Interviewer: What is the target?

Designer: An archaeal protein containing an RNA polymerase sigma factor 70 region 4 type 2 domain. The site is mostly helical, with a connecting loop. Structures and binding outcomes here are computed predictions, not measurements.

Interviewer: The target sequence is: MKNNKKKEEYISIPSHVLKDRTLSVLEALVEYLKEKQNLTYHEISILINRDERNIWTVYSRAKKKRENARKRNKK

The starting antibody Fv is: VH: EVQLLESGGGLVRPGGSLRLSCAASEFTVSSNFMVWVRQAPGKGLEWVSAIRNTDNKIYYADSVKSRFTISRDNSKNTLYLQMNSLRAEDTAVYYCARTNTGDSYGAGLWGRGTLVTVSS VL: QSVLTQPPSVSAAPGQKVAVSCSGSSSIKNFYDLSWYQQLPGTAPKLLIYDAIDRPSGIPDRFSGSKSGTSATLGITGLQTGDEADYYCGTWDHSLDAQVFGGGTRLTVL

Modelled complex:
């Protein structure tokens, strides 16, 4: 028997996270996992089966898009 | 203002116990990944324990496992560190902090620390 | 002998620049979630850099972070006497399932 396991099998994601058109779907997902779930890049890479470098890059783009949107709202 | 305030430090003999508190202002402890970090006099930072908001996953440094217990009381918005079987090497300033997981929530907020002295 | 190794001290004159290095042991393969902290004498640590390269709001851009291979660097330009402090790197070590800090680097501004 090999399925003795585990609770890292899923995390619930509120659907409103994906409604934000400032970010791509992957960017919104990674932003949520980093900021609201406080997962590490390693944990996210395992959870969604993507390279840690890719996750880091995606989140960096999300942060830049958020910063640019704030600057436009100030003007 | 958003801040953390540690209390409960003091002088205790080896083998004794002490409970540290960390009260949060203007944010909720239960919504954040909270950590305890200590610093022995003249030494560097040493991570002690953490509790993650979403799954209540708890972590301990090997040096404190089975002796220290992290917890929180949501009704008081307070994080705790129960320290049992204290040793001289546990002498340190203990900081409460809000986590380092990638934005201003995690790494940007530290309390001022509370001193624990374990001495005969 | 820590998982993260930093030089014990660095120094430079006011107005100059300095770099503080942080090297990981074999258990640390990358620094994507590495942070840098400043600790002024008698105070709590303060976050300078997170995610290896990002500055929190309120940190001036003369503080910068970079990473390459198994090493990370905090750069400080336009040094001021108020920058005299201890500087720590920190990251999550997945093999230990724990956060780890470097031993700290004392910056002296001469």

Designer: Numbering is sequential along each chain. I label antibody residues heavy-chain or light-chain; unlabelled residues are the target's.

Interviewer: The first mutant combines heavy-chain T99P, at a CDR-H3 position with no lasting contact, and light-chain Y32L, where the CDR-L1 tyrosine lies against Tyr41, Glu52, Arg53 and Trp56. Is predicted binding stronger or weaker than at the start?

Designer: Stronger, so both carry forward. The leucine keeps those neighbours and adds a backbone hydrogen bond to Trp56, while the proline makes no lasting contact. A smaller side chain may fit better, or proline may stiffen its loop; their effects can't be separated.

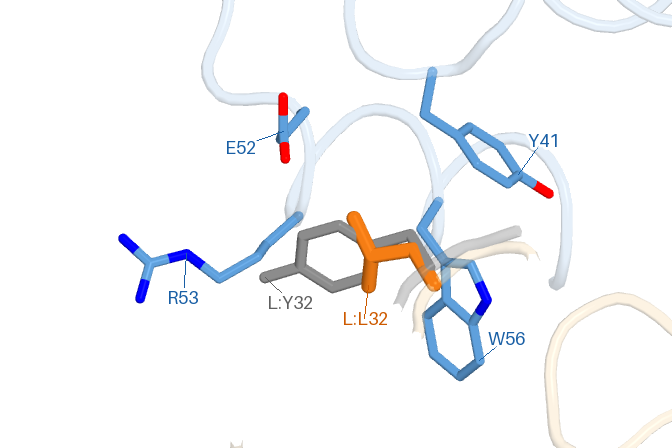
Light-chain Y32L beside Tyr41, Glu52, Arg53 and Trp56, with the old side chain gray, the new one orange and target residues blue. The close-ups each come from a single predicted structure, whose polar contacts are dashed; a bond that most other predictions lack is treated as absent in the text.

Interviewer: Light-chain D54F removes a CDR-L2 salt bridge to Lys63. Is this mutant predicted to bind more weakly than the best design so far, or more strongly?

Designer: More strongly, the prediction says, and it stays. The antibody repositions, and the ring rests against Tyr59, Ser60 and Lys63. Covering that surface probably outweighs an exposed charge pair.

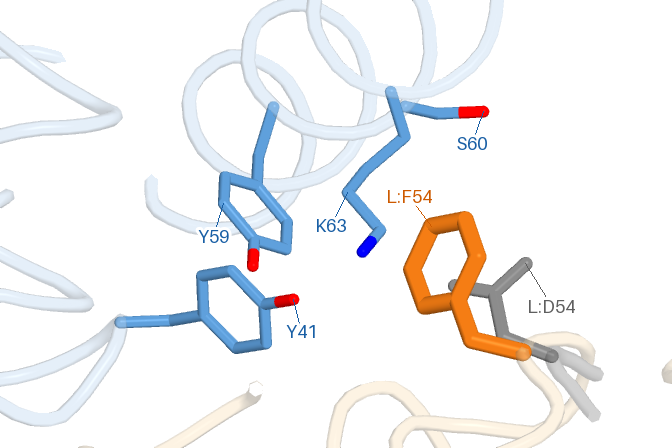
Light-chain D54F with Tyr59, Ser60 and Lys63.

Interviewer: Next come heavy-chain T54R and light-chain D51N. The CDR-H2 threonine hydrogen-bonds to Glu43; the CDR-L2 aspartate pairs with Lys34 and hydrogen-bonds to Tyr41 and, through its backbone, Trp56. Against the best design so far, does predicted binding improve?

Designer: No, it declines. The arginine contacts Ile11 and Gln37 instead. The asparagine keeps the hydrogen bonds but cannot form the salt bridge, which may contribute.

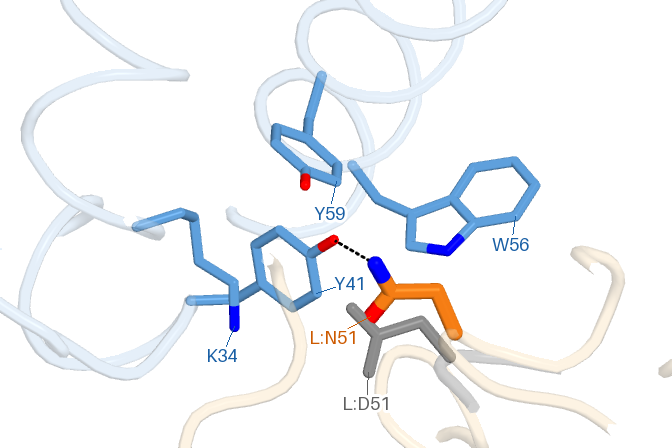
Light-chain D51N with Lys34, Tyr41 and Trp56.

Interviewer: What's the verdict on heavy-chain T54R with light-chain F54S, replacing the threonine at Glu43 and the ring on Tyr59, Ser60 and Lys63?

Designer: Unfavourable, with weaker predicted binding. The arginine forms a salt bridge with Glu43, and the serine hydrogen-bonds to Lys63. Those polar contacts may not repay the lost aromatic cover.

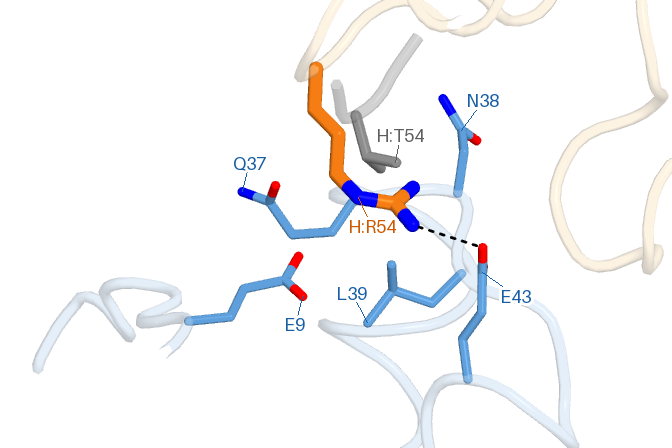
Heavy-chain T54R near Leu39 and Glu43, with the old binder laid onto the new pose.

Interviewer: Tell me what light-chain D51F plus F54Y does to computed affinity. They replace the partner of Lys34 and that same ring.

Designer: It lowers predicted affinity sharply. This mutant has no reliable placement on the target, so contacts can't explain the result. Crowding where the small aspartate sat is one possibility.

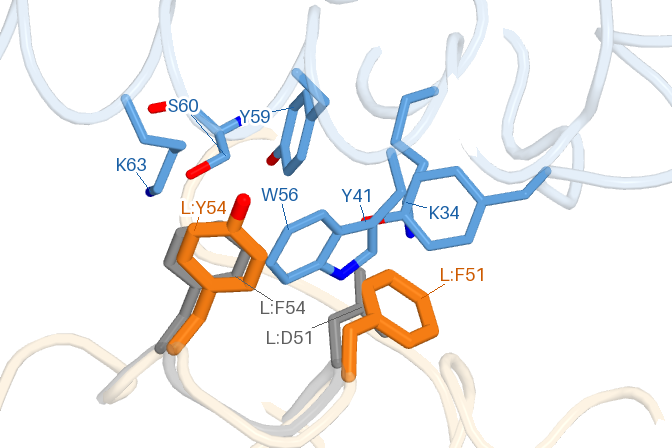
Light-chain D51F and F54Y laid onto the earlier design's pose, near Lys34, Tyr41, Tyr59 and Lys63.

Interviewer: Light-chain Tyr50, in the framework, hydrogen-bonds to Lys63, and light-chain Ile53, in CDR-L2, touches Trp56. Does Y50Q with I53F improve modelled binding?

Designer: No, predicted binding worsens. The glutamine finds no stable partner, and the phenylalanine still meets only Trp56. The extra bulk seems to offer little in return for the lost bond.

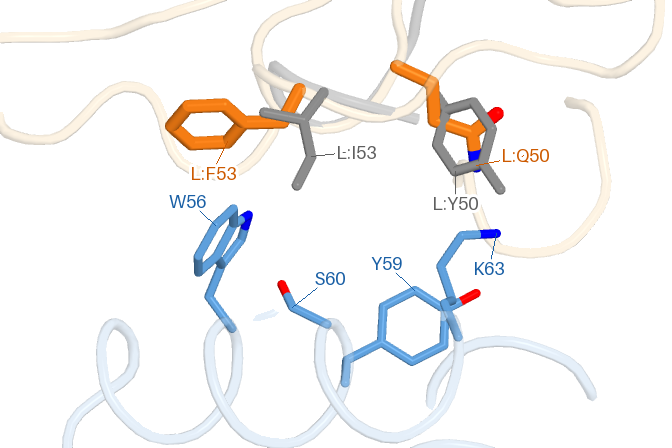
Light-chain Y50Q and I53F with Trp56, Tyr59 and Lys63.

Interviewer: And light-chain Y50V with I53W, changing those same contacts with Lys63 and Trp56: stronger or weaker?

Designer: Weaker, as modelled. The tryptophan spreads across Trp56, Ser60, Lys63 and Lys64 and hydrogen-bonds to Ser60, but the valine holds nothing. The antibody also shifts, taking heavy-chain Thr54 off Glu43, so local gains may be outweighed elsewhere.

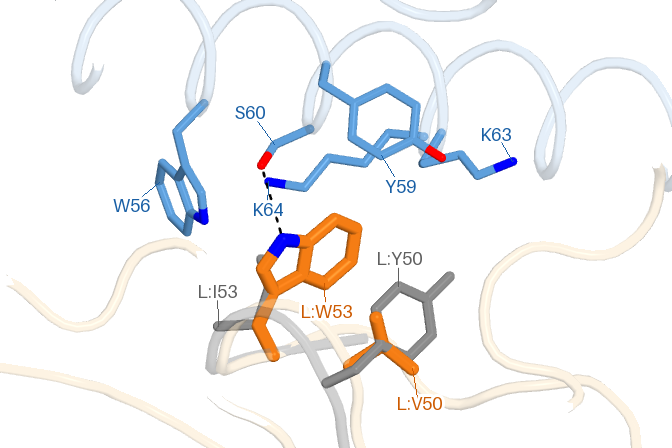
Light-chain Y50V and I53W with Trp56, Ser60, Lys63 and Lys64.

Interviewer: Heavy-chain Asp55, in CDR-H2, has no regular partner, while heavy-chain Tyr105, in CDR-H3, leans on Glu35. Is D55E with Y105D expected to bind more weakly or more strongly?

Designer: Probably neither; the predictions are roughly equal, and the pair isn't kept. The glutamate just grazes Glu8, and the new aspartate loses hold of Glu35. The tyrosine may contribute little in this arrangement.

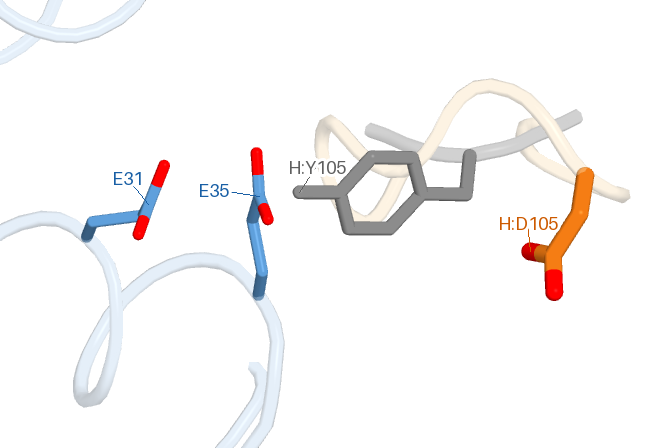
Heavy-chain Y105D with Glu31 and Glu35.

Interviewer: Now heavy-chain Y105D joins light-chain I53Y, replacing the contacts with Glu35 and Trp56. Compared with the best design so far, is computed binding improved?

Designer: No, it is predicted to decline. The aspartate again has no partner. The new tyrosine touches Trp56, but light-chain Lys67 loses its contact there. Since the previous pair was neutral, I suspect the larger ring, though it isn't tested alone.

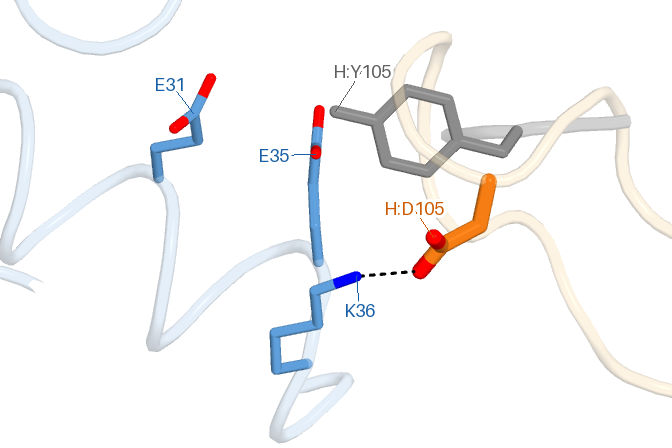
Heavy-chain Y105D with Glu31, Glu35 and Lys36.

Interviewer: What's the verdict on heavy-chain N53Q and S104D? The CDR-H2 asparagine skims Gln37 and Asn38; the CDR-H3 serine skims Glu35 and Lys63.

Designer: Neutral. Predicted binding is about unchanged, so they aren't adopted. The glutamine hydrogen-bonds to the backbone of Gln37 and Asn38, and the aspartate pairs with Lys63 and Arg70. Losing the bond from heavy-chain Thr54 to Glu43 may offset these gains.

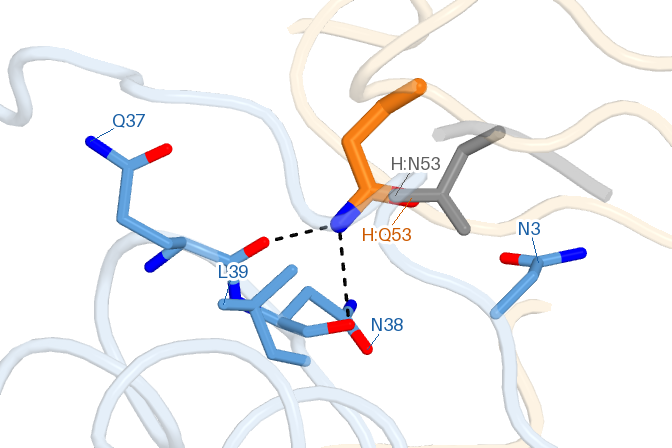
Heavy-chain N53Q with Gln37, Asn38 and Leu39.

Interviewer: Light-chain D51E lengthens the acid that contacts Lys34, Tyr41 and Trp56. Tell me what that does to modelled affinity.

Designer: It lowers it, by prediction. The glutamate retains those interactions and adds Tyr59, yet the antibody moves, trading contacts around the target's loop. Charge alone is apparently insufficient; length seems to matter too.

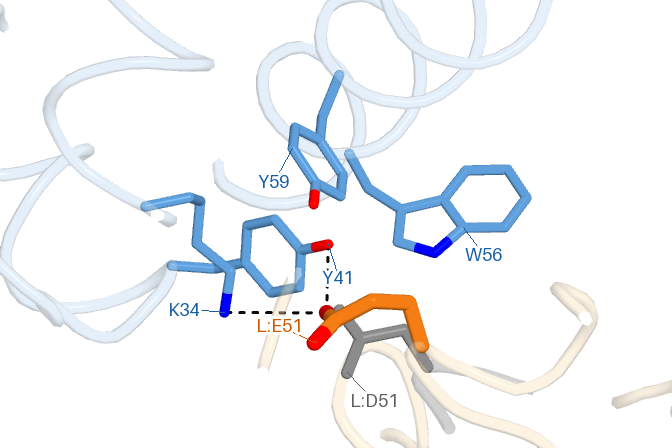
Light-chain D51E with Lys34, Tyr41, Trp56 and Tyr59.

Interviewer: Does heavy-chain T54S with light-chain D51Y improve computed binding? They replace the threonine at Glu43 and the aspartate at Lys34 and Tyr41.

Designer: No, predicted binding is far worse. The serine turns to Gln37. The tyrosine lies against Lys34, Tyr41 and Tyr59 without the aspartate's salt bridge or hydrogen bonds. Both mutants with a ring here fare very poorly, suggesting that this spot needs a compact polar group.

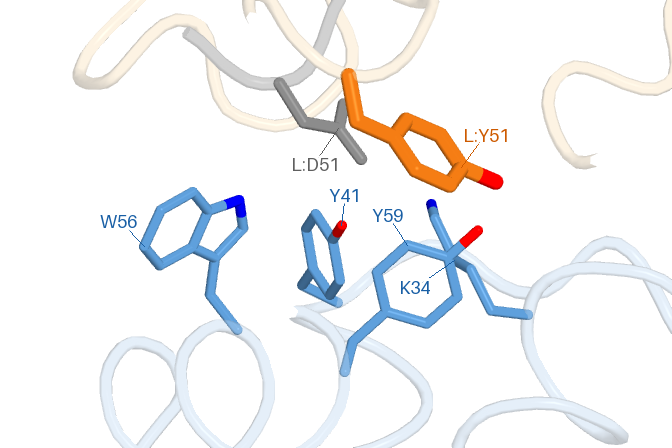
Light-chain D51Y with Lys34, Tyr41 and Tyr59.

Interviewer: Heavy-chain G102S changes a CDR-H3 glycine that brushes Lys34, Glu35 and Asn38, and light-chain D51Q again replaces the acid paired with Lys34. Stronger or weaker?

Designer: Weaker, in the model. The serine touches Glu35. The glutamine keeps the hydrogen bonds but loses the salt bridge. Being both longer and uncharged makes it a plausible cause, although the serine may share the blame.

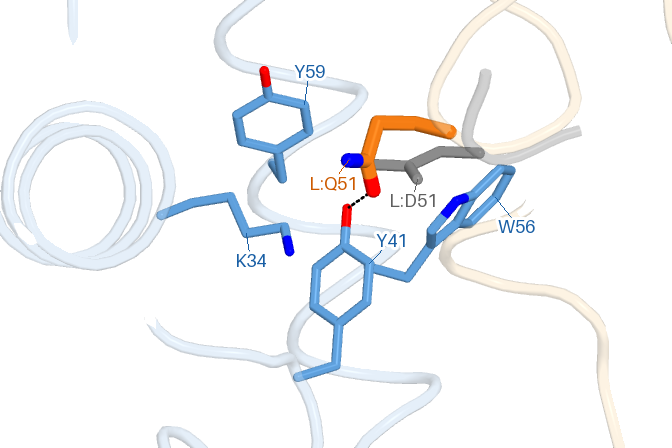
Light-chain D51Q with Lys34, Tyr41, Trp56 and Tyr59.

Interviewer: Take heavy-chain N53Q with T54F, where the asparagine skims Gln37 and Asn38 and the threonine bonds to Glu43. Is that mutant predicted to bind more weakly or more strongly?

Designer: More strongly, most likely, and both carry forward. The glutamine hydrogen-bonds to Gln37, and the phenylalanine nestles against Ile11, Gln37 and Leu39 as the antibody resettles. Covering that largely nonpolar patch may help, though neither substitution is tested alone.

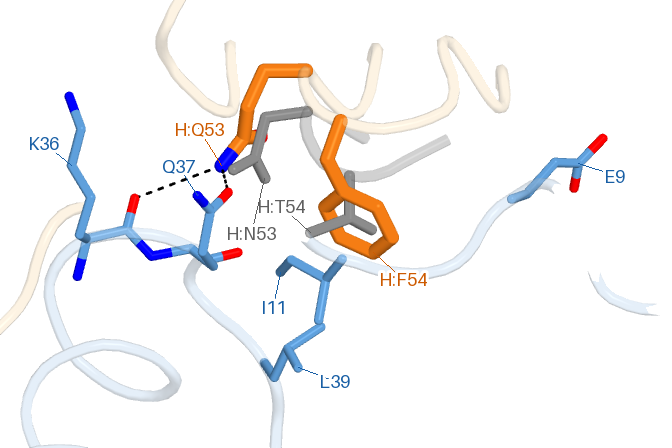
Heavy-chain N53Q and T54F near Ile11, Gln37 and Leu39, with the old binder laid onto the new pose.

Interviewer: In that design, heavy-chain Tyr105 lies along Glu31, Tyr32, Glu35 and Lys36. Does Y105N improve on the best design so far?

Designer: No, predicted binding declines. The asparagine makes no lasting contact, and heavy-chain Ser104 loses its hydrogen bond to Glu31. The ring covers more of the helix than it did when aspartate was tolerated here, which probably makes it harder to replace.

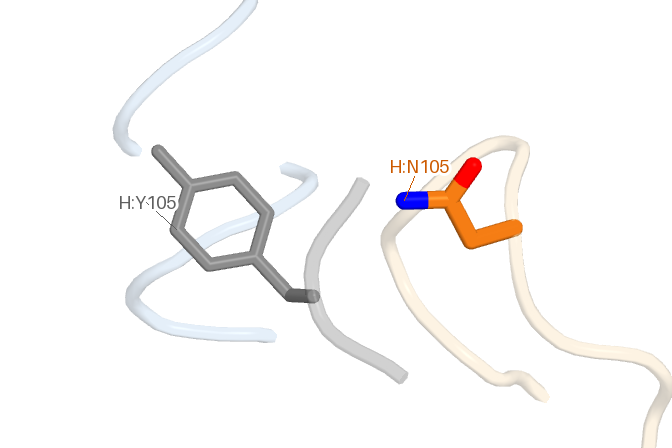
Heavy-chain Y105N, with the old binder laid onto the new pose and no target residue close enough to draw.

Interviewer: What's the verdict on heavy-chain F33H with light-chain Y50S? The CDR-H1 phenylalanine touches Asn38, and the tyrosine now rests on and hydrogen-bonds to Tyr59.

Designer: Unfavourable; computed binding weakens. The histidine still meets Asn38, but the serine loses Tyr59, probably for lack of reach. Every replacement of this tyrosine loses contact, though each comes with another substitution.

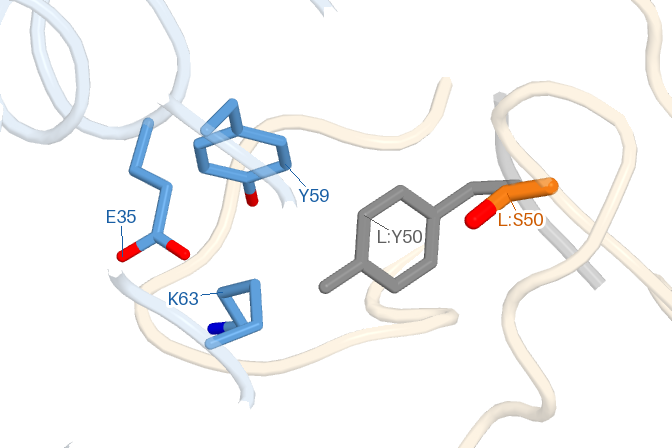
Light-chain Y50S with Glu35, Tyr59 and Lys63.

Interviewer: Light-chain Phe54 now contacts Trp56, Tyr59, Ser60 and Lys63. Tell me what F54W does to modelled affinity.

Designer: It lowers predicted affinity. The tryptophan keeps Ser60 and Lys63 but leaves Trp56 and Tyr59. The larger ring apparently can't settle where phenylalanine does.

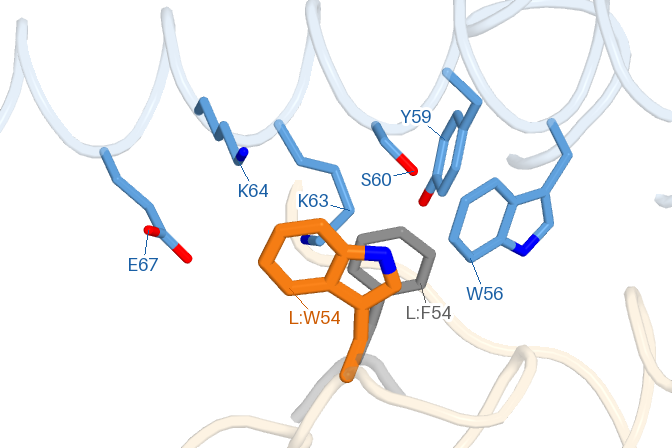
Light-chain F54W with Trp56, Tyr59, Ser60 and Lys63.

Interviewer: Which design is best overall?

Designer: The one carrying heavy-chain N53Q, T54F and T99P with light-chain Y32L and D54F. It is predicted to bind far better than the start, with a confidently modelled interface.

Its sequence is: VH: EVQLLESGGGLVRPGGSLRLSCAASEFTVSSNFMVWVRQAPGKGLEWVSAIRQFDNKIYYADSVKSRFTISRDNSKNTLYLQMNSLRAEDTAVYYCARPNTGDSYGAGLWGRGTLVTVSS VL: QSVLTQPPSVSAAPGQKVAVSCSGSSSIKNFLDLSWYQQLPGTAPKLLIYDAIFRPSGIPDRFSGSKSGTSATLGITGLQTGDEADYYCGTWDHSLDAQVFGGGTRLTVL

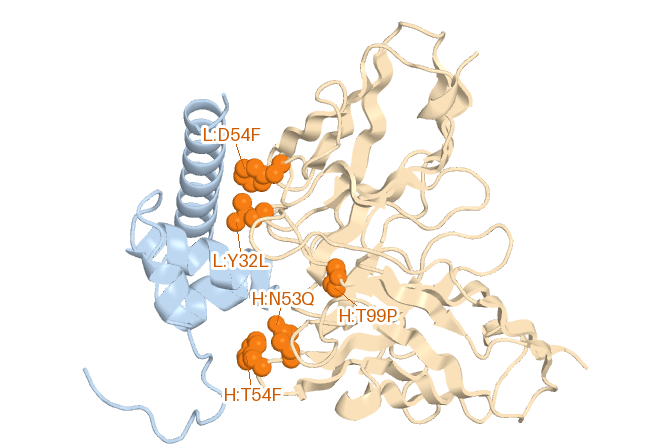
The final complex, with the target pale blue, the binder pale orange and side chains that differ from the start as orange spheres.

Interviewer: So what does this target want from a binder?

Designer: The predictions favour a short acid, light-chain Asp51, beside Lys34 and Tyr41, with well-fitted rings around it. Light-chain Phe54 covers Trp56, Tyr59, Ser60 and Lys63, while heavy-chain Tyr105 lies along the helix from Glu31 to Lys36. With less certainty, because they change only in pairs, the predictions also favour heavy-chain Phe54 on Ile11 and Leu39, heavy-chain Gln53 bonding to Gln37, light-chain Tyr50 on Tyr59, and aliphatic light-chain Leu32 and Ile53 against Trp56.

They argue against lengthening or neutralising light-chain Asp51, and above all against a ring there. Tryptophan at light-chain position 54 also fares poorly, as do the mutants with aromatics at light-chain position 53 or arginine at heavy-chain position 54. In these models, fit seems to count for more than added bulk or extra salt bridges.